Q: What are the two sequences?

A: The target is a predicted glyoxalase/bleomycin resistance protein/dioxygenase from Acholeplasmataceae: MFKRIDTAFVYVSNMEASVNWYKEILGLKVALDYPGYVSFKLGETYLTLIQNKDQINQKFSTFNFFVDDAFATHQYLTEKFVEVTEIKSDGVDHFAFFDLDGNRLEICSFK

The starting binder is a nanobody: QVQLQESGGGLVQAGGSLRLSCAASGRTFSTYDMGWFRQAPGKEREFVAAIKLDGSFTYDADSVKGRFAISRDNAKNTVYLQMNSLKPEDTAVYYCAAAAKGRSITTSSFVNYWGQGTQVTVSS

Backbone model:
């Protein structure tokens, strides 16, 4: 019946600026491009930006990214002057970072 | 609006030193990450160095690491680039840059404000 989570949504205030940020900083590739709705492909899933500044969430994430190495990713984002939290290792390695609108995005890494 | 004005460029012998300054006016200087870029003739503008709005972190391009040092004085609304052990390949127009927090000052497309540039020429 249910197969997978197909997409995660992030709400942004300026689509052009945010699409450029997700492409340049996170290295994501656009898969779908409609007015107010842009999706990036991530393996079998998508990350979708929705233009709606009233829905921007700066407090918590509803999903996380998996990466091969949270420490290397943390260093990369720090060197790009992206705001990051301290890495925590409490079963998995994880931290948060923030996009142009201050949306909280989370990273995890495990073996 | 923020206005940025570079100074301190000029002609220098290889192995010499220069200190660039960038004076900022307008909006609160302390709310911006600051950086330096450079552009040699016929080349794209490239990142040189950056410093966080509170001065807590600096990052230098590999080509200048160990030779250049960025600093800032928020009380004077000024950012500096100390350039030591200069090489002919450092010859370029140097641009001061400012970016709002979270915009990644290290990437030119995310810079909010640019200075007019100052010429640095390093003779062999």
């Amino acid at each position: 019946m249910f197969k997978r989570i197909d997409t995660a949504f992030v709400y942004v205030s300026n689509m052009e600026a945010s699409v450029n940020w997700y492409k340049e900083i996170l290295g994501l590739k656009v898969a779908l491009d409609y007015p107010g709705y842009v999706s990036f492909k991530l393996g079998e899933t998508y990350l979708t930006l929705i233009q709606n500044k009233d829905q921007i969430n700066q407090k918590f994430s509803t999903f996380n990214f998996f990466v091969d190495d949270a420490f290397a990713t943390h260093q990369y984002l720090t060197e790009k002057f992206v705001e990051v939290t301290e890495i925590k290792s409490d079963g998995v390695d994880h931290f948060a970072f923030f996009d142009l609108d201050g949306n909280r995005l989370e990273i995890c890494s495990f073996k | 609006q923020v206005q940025l004005q570079e100074s301190g460029g000029g002609l220098v012998q290889a192995g010499g030193s220069l200190r660039l300054s960038c004076a900022a006016s307008g909006r609160t200087f302390s709310t911006y990450d600051m950086g330096w870029f450079r552009q040699a003739p016929g080349k794209e503008r490239e990142f040189v160095a950056a410093i966080k709005l509170d001065g807590s972190f600096t990052y230098d391009a590999d080509s200048v690491k160990g030779r250049f040092a960025i600093s800032r004085d928020n009380a004077k609304n000024t950012v500096y680039l100390q350039m030591n052990s200069l090489k002919p390949e450092d010859t370029a127009v140097y641009y001061c840059a400012a970016a709002a927090k979270g915009r990644s000052i290290t990437t030119s497309s995310f810079v909010n404000y640019w200075g007019q540039g100052t010429q640095v020429t390093v003779s062999s």

Numbering is sequential along each chain. All structures and binding outcomes here are computed, not measured.

Q: Where does the nanobody sit?

A: Across the target's helical residues N20, W21, E24, I25 and T78 to K80, and nearby loop residues F81, E83 and L100. Target F81 is surrounded by binder D33 in CDR1, A50, K52, F57 and Y59 in CDR2, and I105 and T106 in CDR3. Also in CDR3, K101 forms a salt bridge with target E83, S104 hydrogen-bonds to the K80 backbone, and F110 lies against W21, E24 and I25. Each variant is compared with the parent, the best design so far.

Q: If we make D33S, K52T and Y59V in the binder, do we lose affinity?

A: Yes, predicted affinity falls sharply, and no reliable pose emerges. All three original residues touch target F81, and Y59 also meets E79. Shorter side chains may leave F81 poorly enclosed, though no single replacement can be blamed.

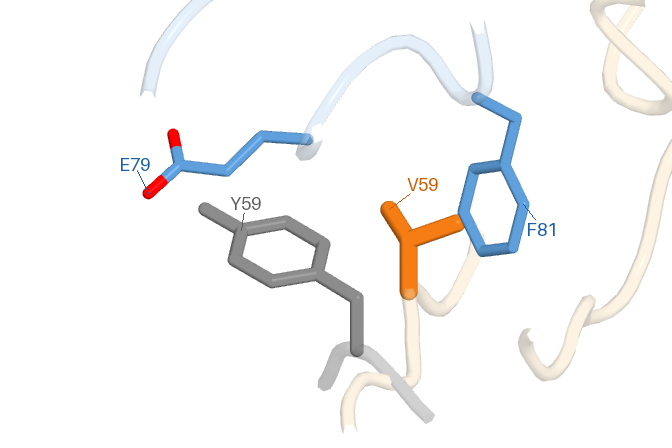
Y59V beside target E79 and F81, with the old side chain gray, the new one orange and the target's residues blue. In every panel, a dashed line is a polar contact in that particular model; only those that persist from model to model count as bonds in the text.

Q: Up, down, or flat: binding after A50L?

A: Far down in the prediction, with no dependable pose. Alanine's methyl already reaches target F81, so leucine probably crowds the ring.

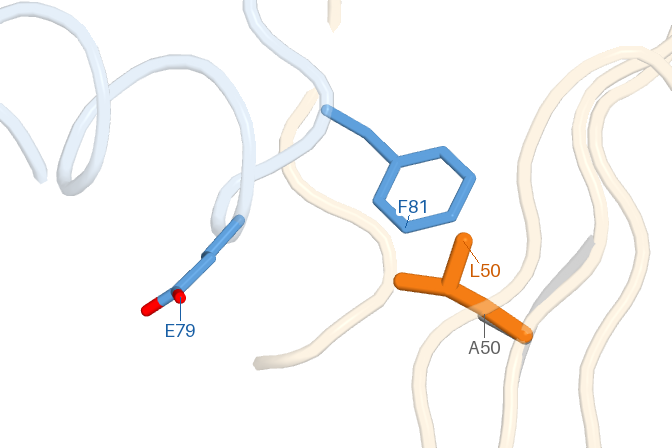
A50L laid onto the parent's pose, near target E79 and F81.

Q: Would F57Y, I105S and F110H hurt how this binder sticks to the target?

A: Yes, they're predicted to hurt badly, leaving the pose uncertain. Binder F57 and I105 cover target F81, while F110 covers W21 and I25. Each replacement adds polarity to a greasy contact, which may explain their joint cost.

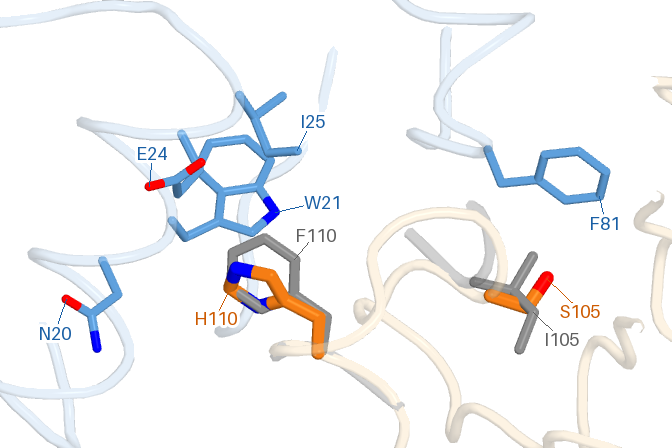
F110H and I105S laid onto the parent's pose, near target W21, E24, I25 and F81.

Q: If we make G102L, R103L and S104R, do we lose affinity?

A: Yes, predicted affinity drops steeply, without a settled pose. Binder G102 skims target W21, F81 and L100, and R103 grazes L100. The variant adds bulk at 102 and removes the serine that bonds to the K80 backbone, and either could matter.

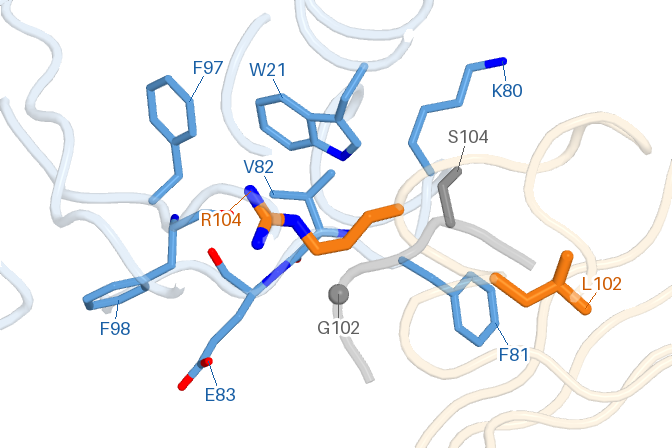
S104R and G102L laid onto the parent's pose, near target W21, K80, F81 and E83.

Q: Up, down, or flat: binding after A50G, Y59H and G102N?

A: Up, by prediction, and this becomes the parent. Where glycine made only glancing contacts, binder N102 hydrogen-bonds to the target's E83 backbone and, through its own backbone, to W21. H59 keeps tyrosine's contacts with E79 and F81, while G50 and D33 ease away from F81. The new bonds are a plausible cause, but the replacements come together.

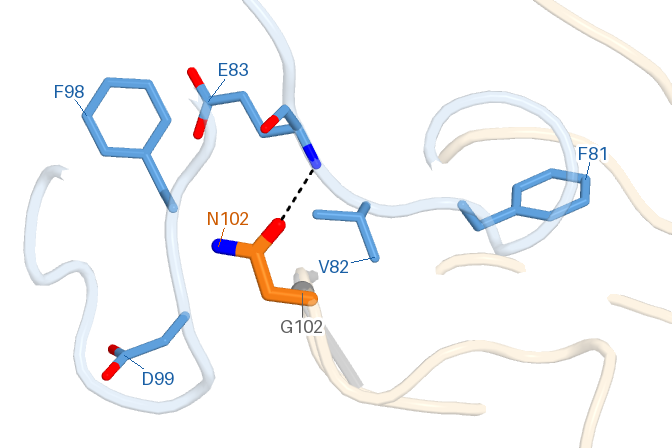
G102N beside target F81, E83, F98 and D99.

Q: Would S104A hurt how it sticks?

A: Yes, it's predicted to hurt. Alanine rests against target I25 and K80, but has no hydroxyl to bond with the K80 backbone. The nonpolar contact apparently doesn't repay that loss.

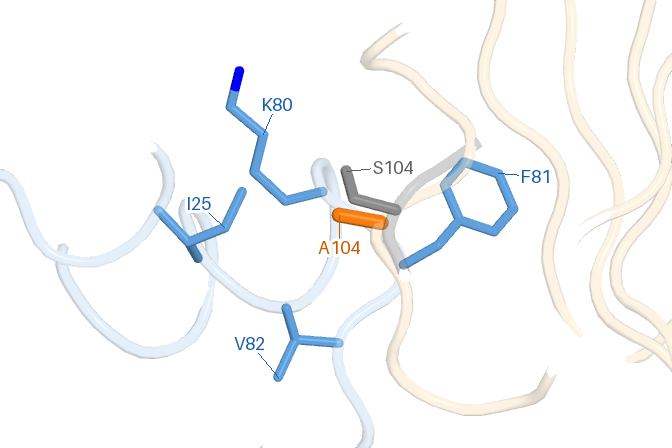
S104A beside target I25, K80 and F81.

Q: If we make G50Y, S104A and F110I, do we lose affinity?

A: Yes, the predicted loss is large, and the binder finds no clear placement. Besides giving up serine's bond, this puts a ring at 50, where even leucine seems too big, and reshapes the contact with target W21 and I25.

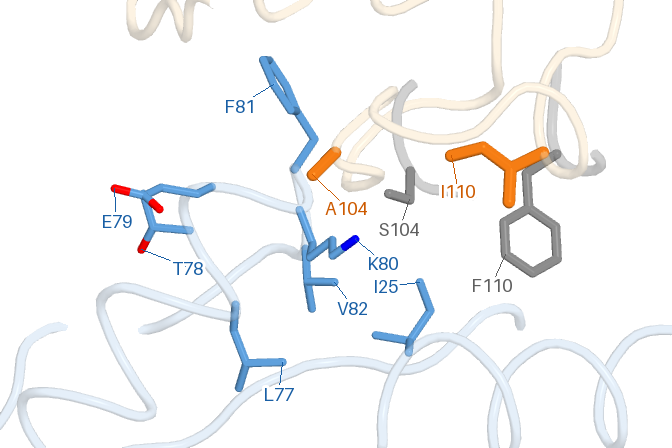
F110I and S104A laid onto the parent's pose, near target I25, K80 and F81.

Q: Up, down, or flat: binding after G50L, F57Y and F110Y?

A: Predicted far down, with no trustworthy pose. Crowding of target F81 by leucine is again a suspect. The added hydroxyls, one near T78 and E79 and one near W21 and I25, can't be judged separately.

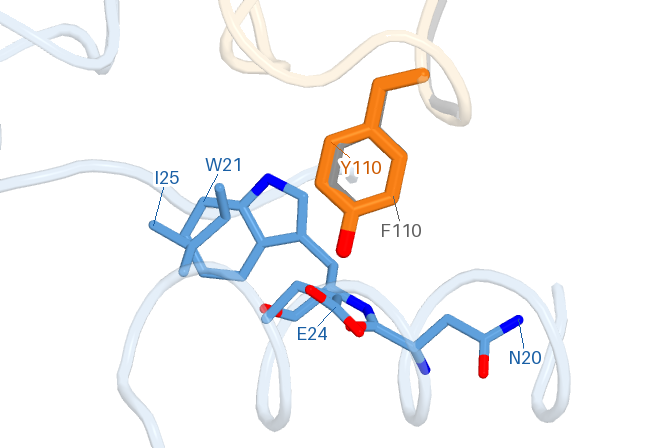
F110Y laid onto the parent's pose, near target N20, W21, E24 and I25.

Q: Would F57S hurt?

A: Yes, binding is predicted to weaken, and the pose becomes uncertain. The binder's phenyl ring spans target T78, E79 and F81, a surface serine is probably too small to cover.

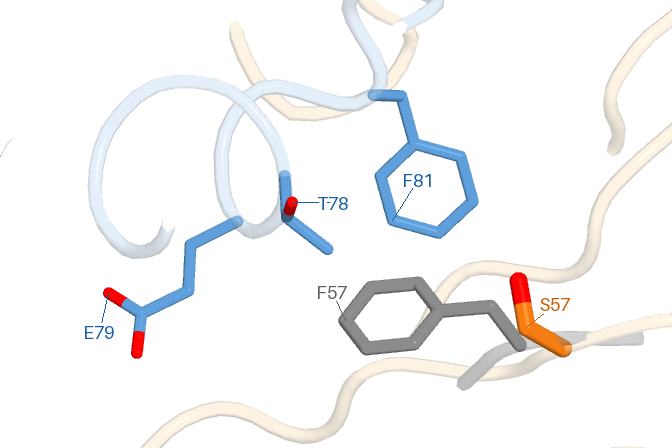
F57S beside target T78, E79 and F81.

Q: If we make D33M, G50W and R103W, do we lose affinity?

A: Yes, predicted affinity falls heavily, and no firm pose remains. In the parent, D33 and G50 only brush target F81, and R103 leans on L100. Light contact needn't mean spare room, and tryptophan at 50 likely overfills the space.

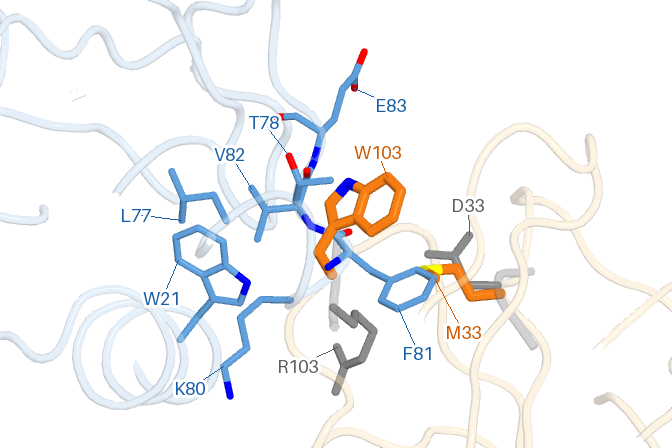
R103W and D33M laid onto the parent's pose, near target W21, K80, F81 and E83.

Q: Up, down, or flat: binding after S104H?

A: Far down, according to a prediction with no reliable pose. Histidine can hydrogen-bond, but its ring probably can't fit where serine's hydroxyl meets the target's K80 backbone.

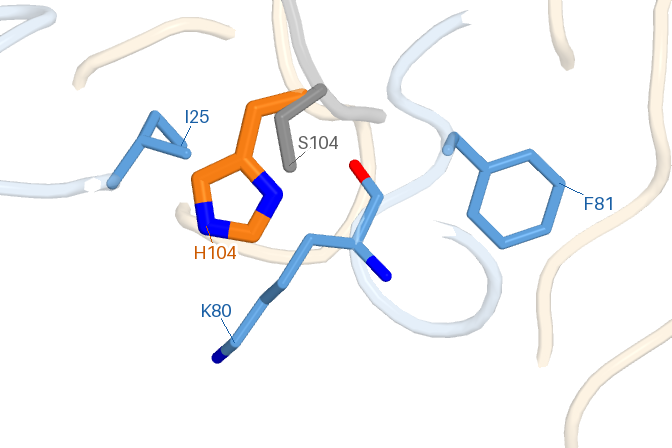
S104H beside target I25, K80 and F81.

Q: Would F110L hurt?

A: No, it's predicted to help, actually, and it becomes the parent. Leucine keeps phenylalanine's contacts with target N20, W21 and I25 but drops E24. A smaller, flexible hydrophobe may settle better against this helix.

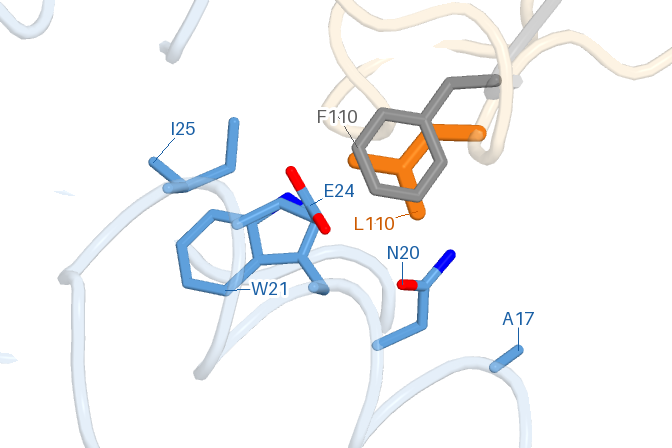
F110L beside target N20, W21, E24 and I25.

Q: If we make S104E, do we lose affinity?

A: Yes, a great deal in the prediction, along with any clear pose. A nearby lysine might seem to invite glutamate, but serine's partner is the backbone of target K80. Glutamate is longer, and its charged end cannot donate a hydrogen bond.

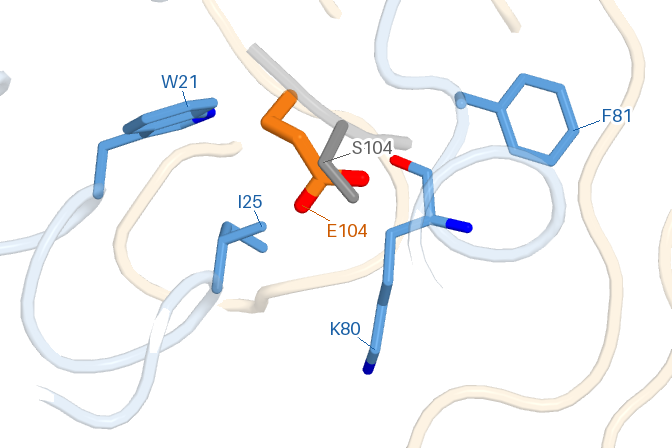
S104E beside target W21, I25, K80 and F81.

Q: Up, down, or flat: binding after L53K, R103A and T107V?

A: Predicted up, and all three carry forward into the parent. Binder position 53, in CDR2, has no steady target contact before or after. A103 only grazes target W21 and L100, where arginine leaned on L100, and V107 meets E24 as threonine did. These contacts don't explain the gain.

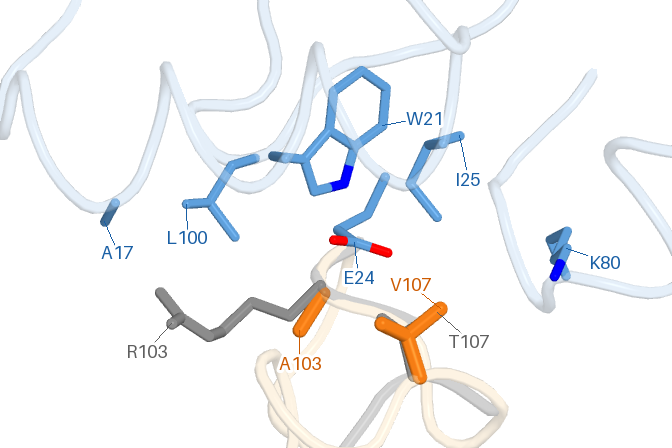
T107V and R103A near target W21, E24, I25 and L100.

Q: Would H59Y hurt?

A: No, likely no real effect on predicted binding, and the parent keeps histidine. Both rings lie against target E79 and F81. That hints that the earlier gain owed more to A50G or G102N than to Y59H.

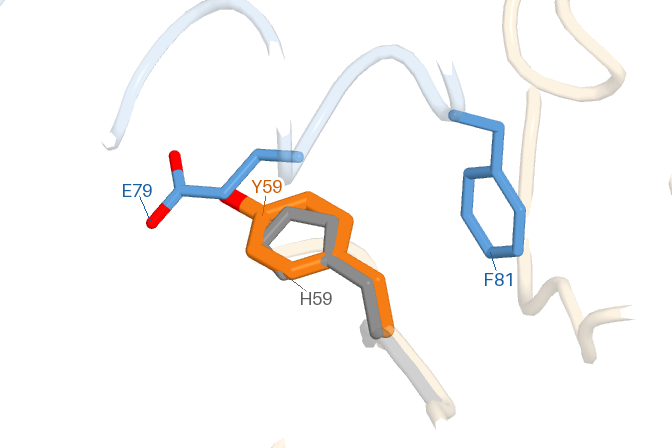
H59Y beside target E79 and F81.

Q: If we make L110V, do we lose affinity?

A: Yes, predicted affinity falls. Leucine sits against target W21 and I25, whereas valine only brushes A17 and W21. Binder S109 also trades its backbone hydrogen bond to N20 for simple contact. Valine seems too short for this patch.

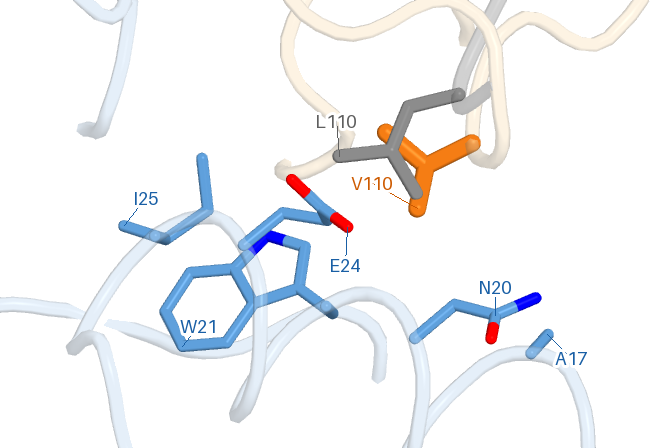
L110V beside target A17, N20, W21 and I25.

Q: Up, down, or flat: binding after D33M, S109T and L110V?

A: Far down, as modelled. M33 touches target F81 as aspartate did, but T109 loses serine's hydrogen bonds to N20, and V110 leaves W21 and I25 for faint contact with A17 and L100. Binder V107 picks up I25, apparently without making up for the looser hold on this helix.

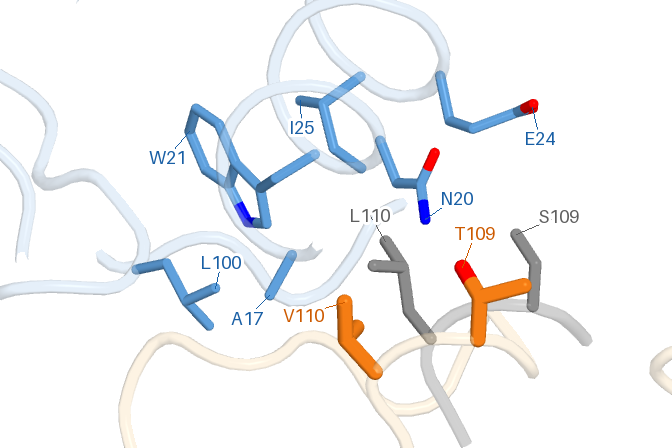
L110V and S109T near target A17, N20, W21 and I25.

Q: Would N102H, A103F and I105F hurt?

A: Yes, they're predicted to hurt severely, with no dependable pose. In the parent, N102 bonds to target W21 through its backbone and touches L100, A103 skims both, and I105 meets F81. Three added rings may overcrowd this stretch of CDR3.

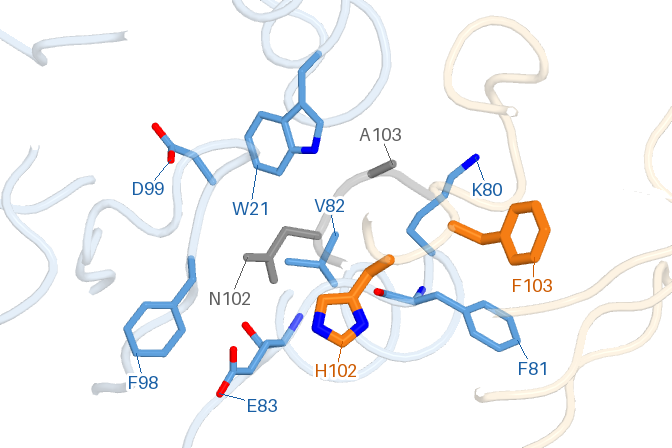
N102H and A103F laid onto the parent's pose, near target W21, F81, E83 and D99.

Q: If we make K52Q, S104A and V107F, do we lose affinity?

A: Yes, predicted affinity falls sharply. Q52 keeps the contact with target F81, F107 spreads from E24 to I25 and K80, and binder N102 gains a bond to the D99 backbone while leaving L100. But A104 touches I25 instead of bonding to K80, and S109 loses its bonds to N20. The added contacts seem a poor trade for those bonds.

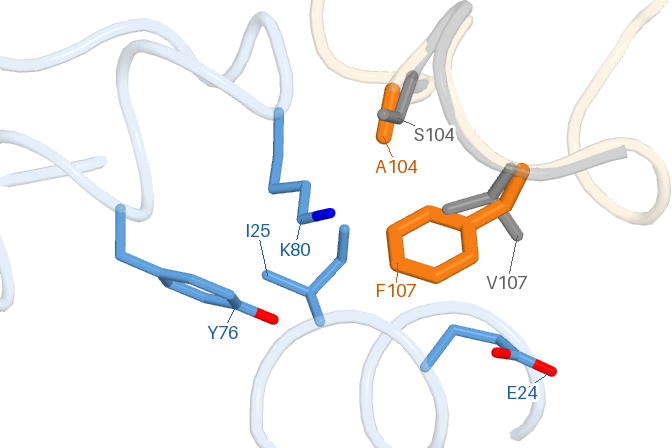
V107F and S104A near target E24, I25, Y76 and K80.

Q: Which design is best overall?

A: The one carrying A50G, L53K, Y59H, G102N, R103A, T107V and F110L. It is predicted to bind far better than the start, with a confidently modelled interface: QVQLQESGGGLVQAGGSLRLSCAASGRTFSTYDMGWFRQAPGKEREFVAGIKKDGSFTHDADSVKGRFAISRDNAKNTVYLQMNSLKPEDTAVYYCAAAAKNASITVSSLVNYWGQGTQVTVSS

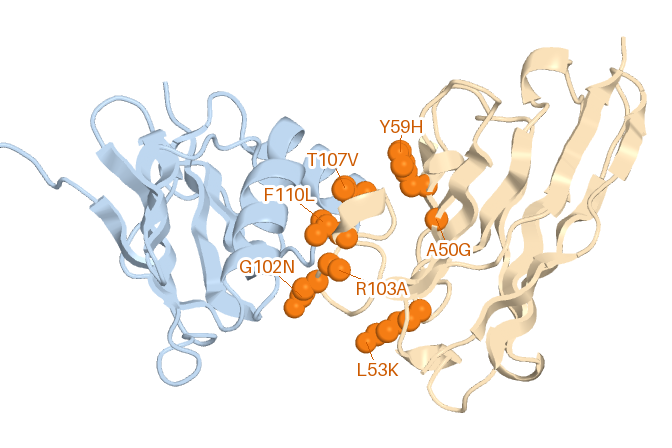
The final complex, target pale blue and binder pale orange, with side chains that differ from the start as orange spheres.

Q: What does this target want from a binder?

A: The predictions favor a close enclosure of target F81 by binder D33, K52, F57, H59, I105 and T106. That means keeping the ring at 57, histidine or tyrosine at 59, and glycine or alanine at 50.

They also favor small polar residues in CDR3: S104 bonding to the target's K80 backbone, S109 bonding to N20, and N102, whose backbone bonds to W21. The evidence is strongest for S104, where every replacement tried alone lowers predicted binding. Against target W21 and I25, leucine at 110 does better than phenylalanine or valine.

They disfavor bulk at 50, several large side chains together across 102 to 105, and trading hydrogen bonds to K80 or N20 for extra nonpolar contact.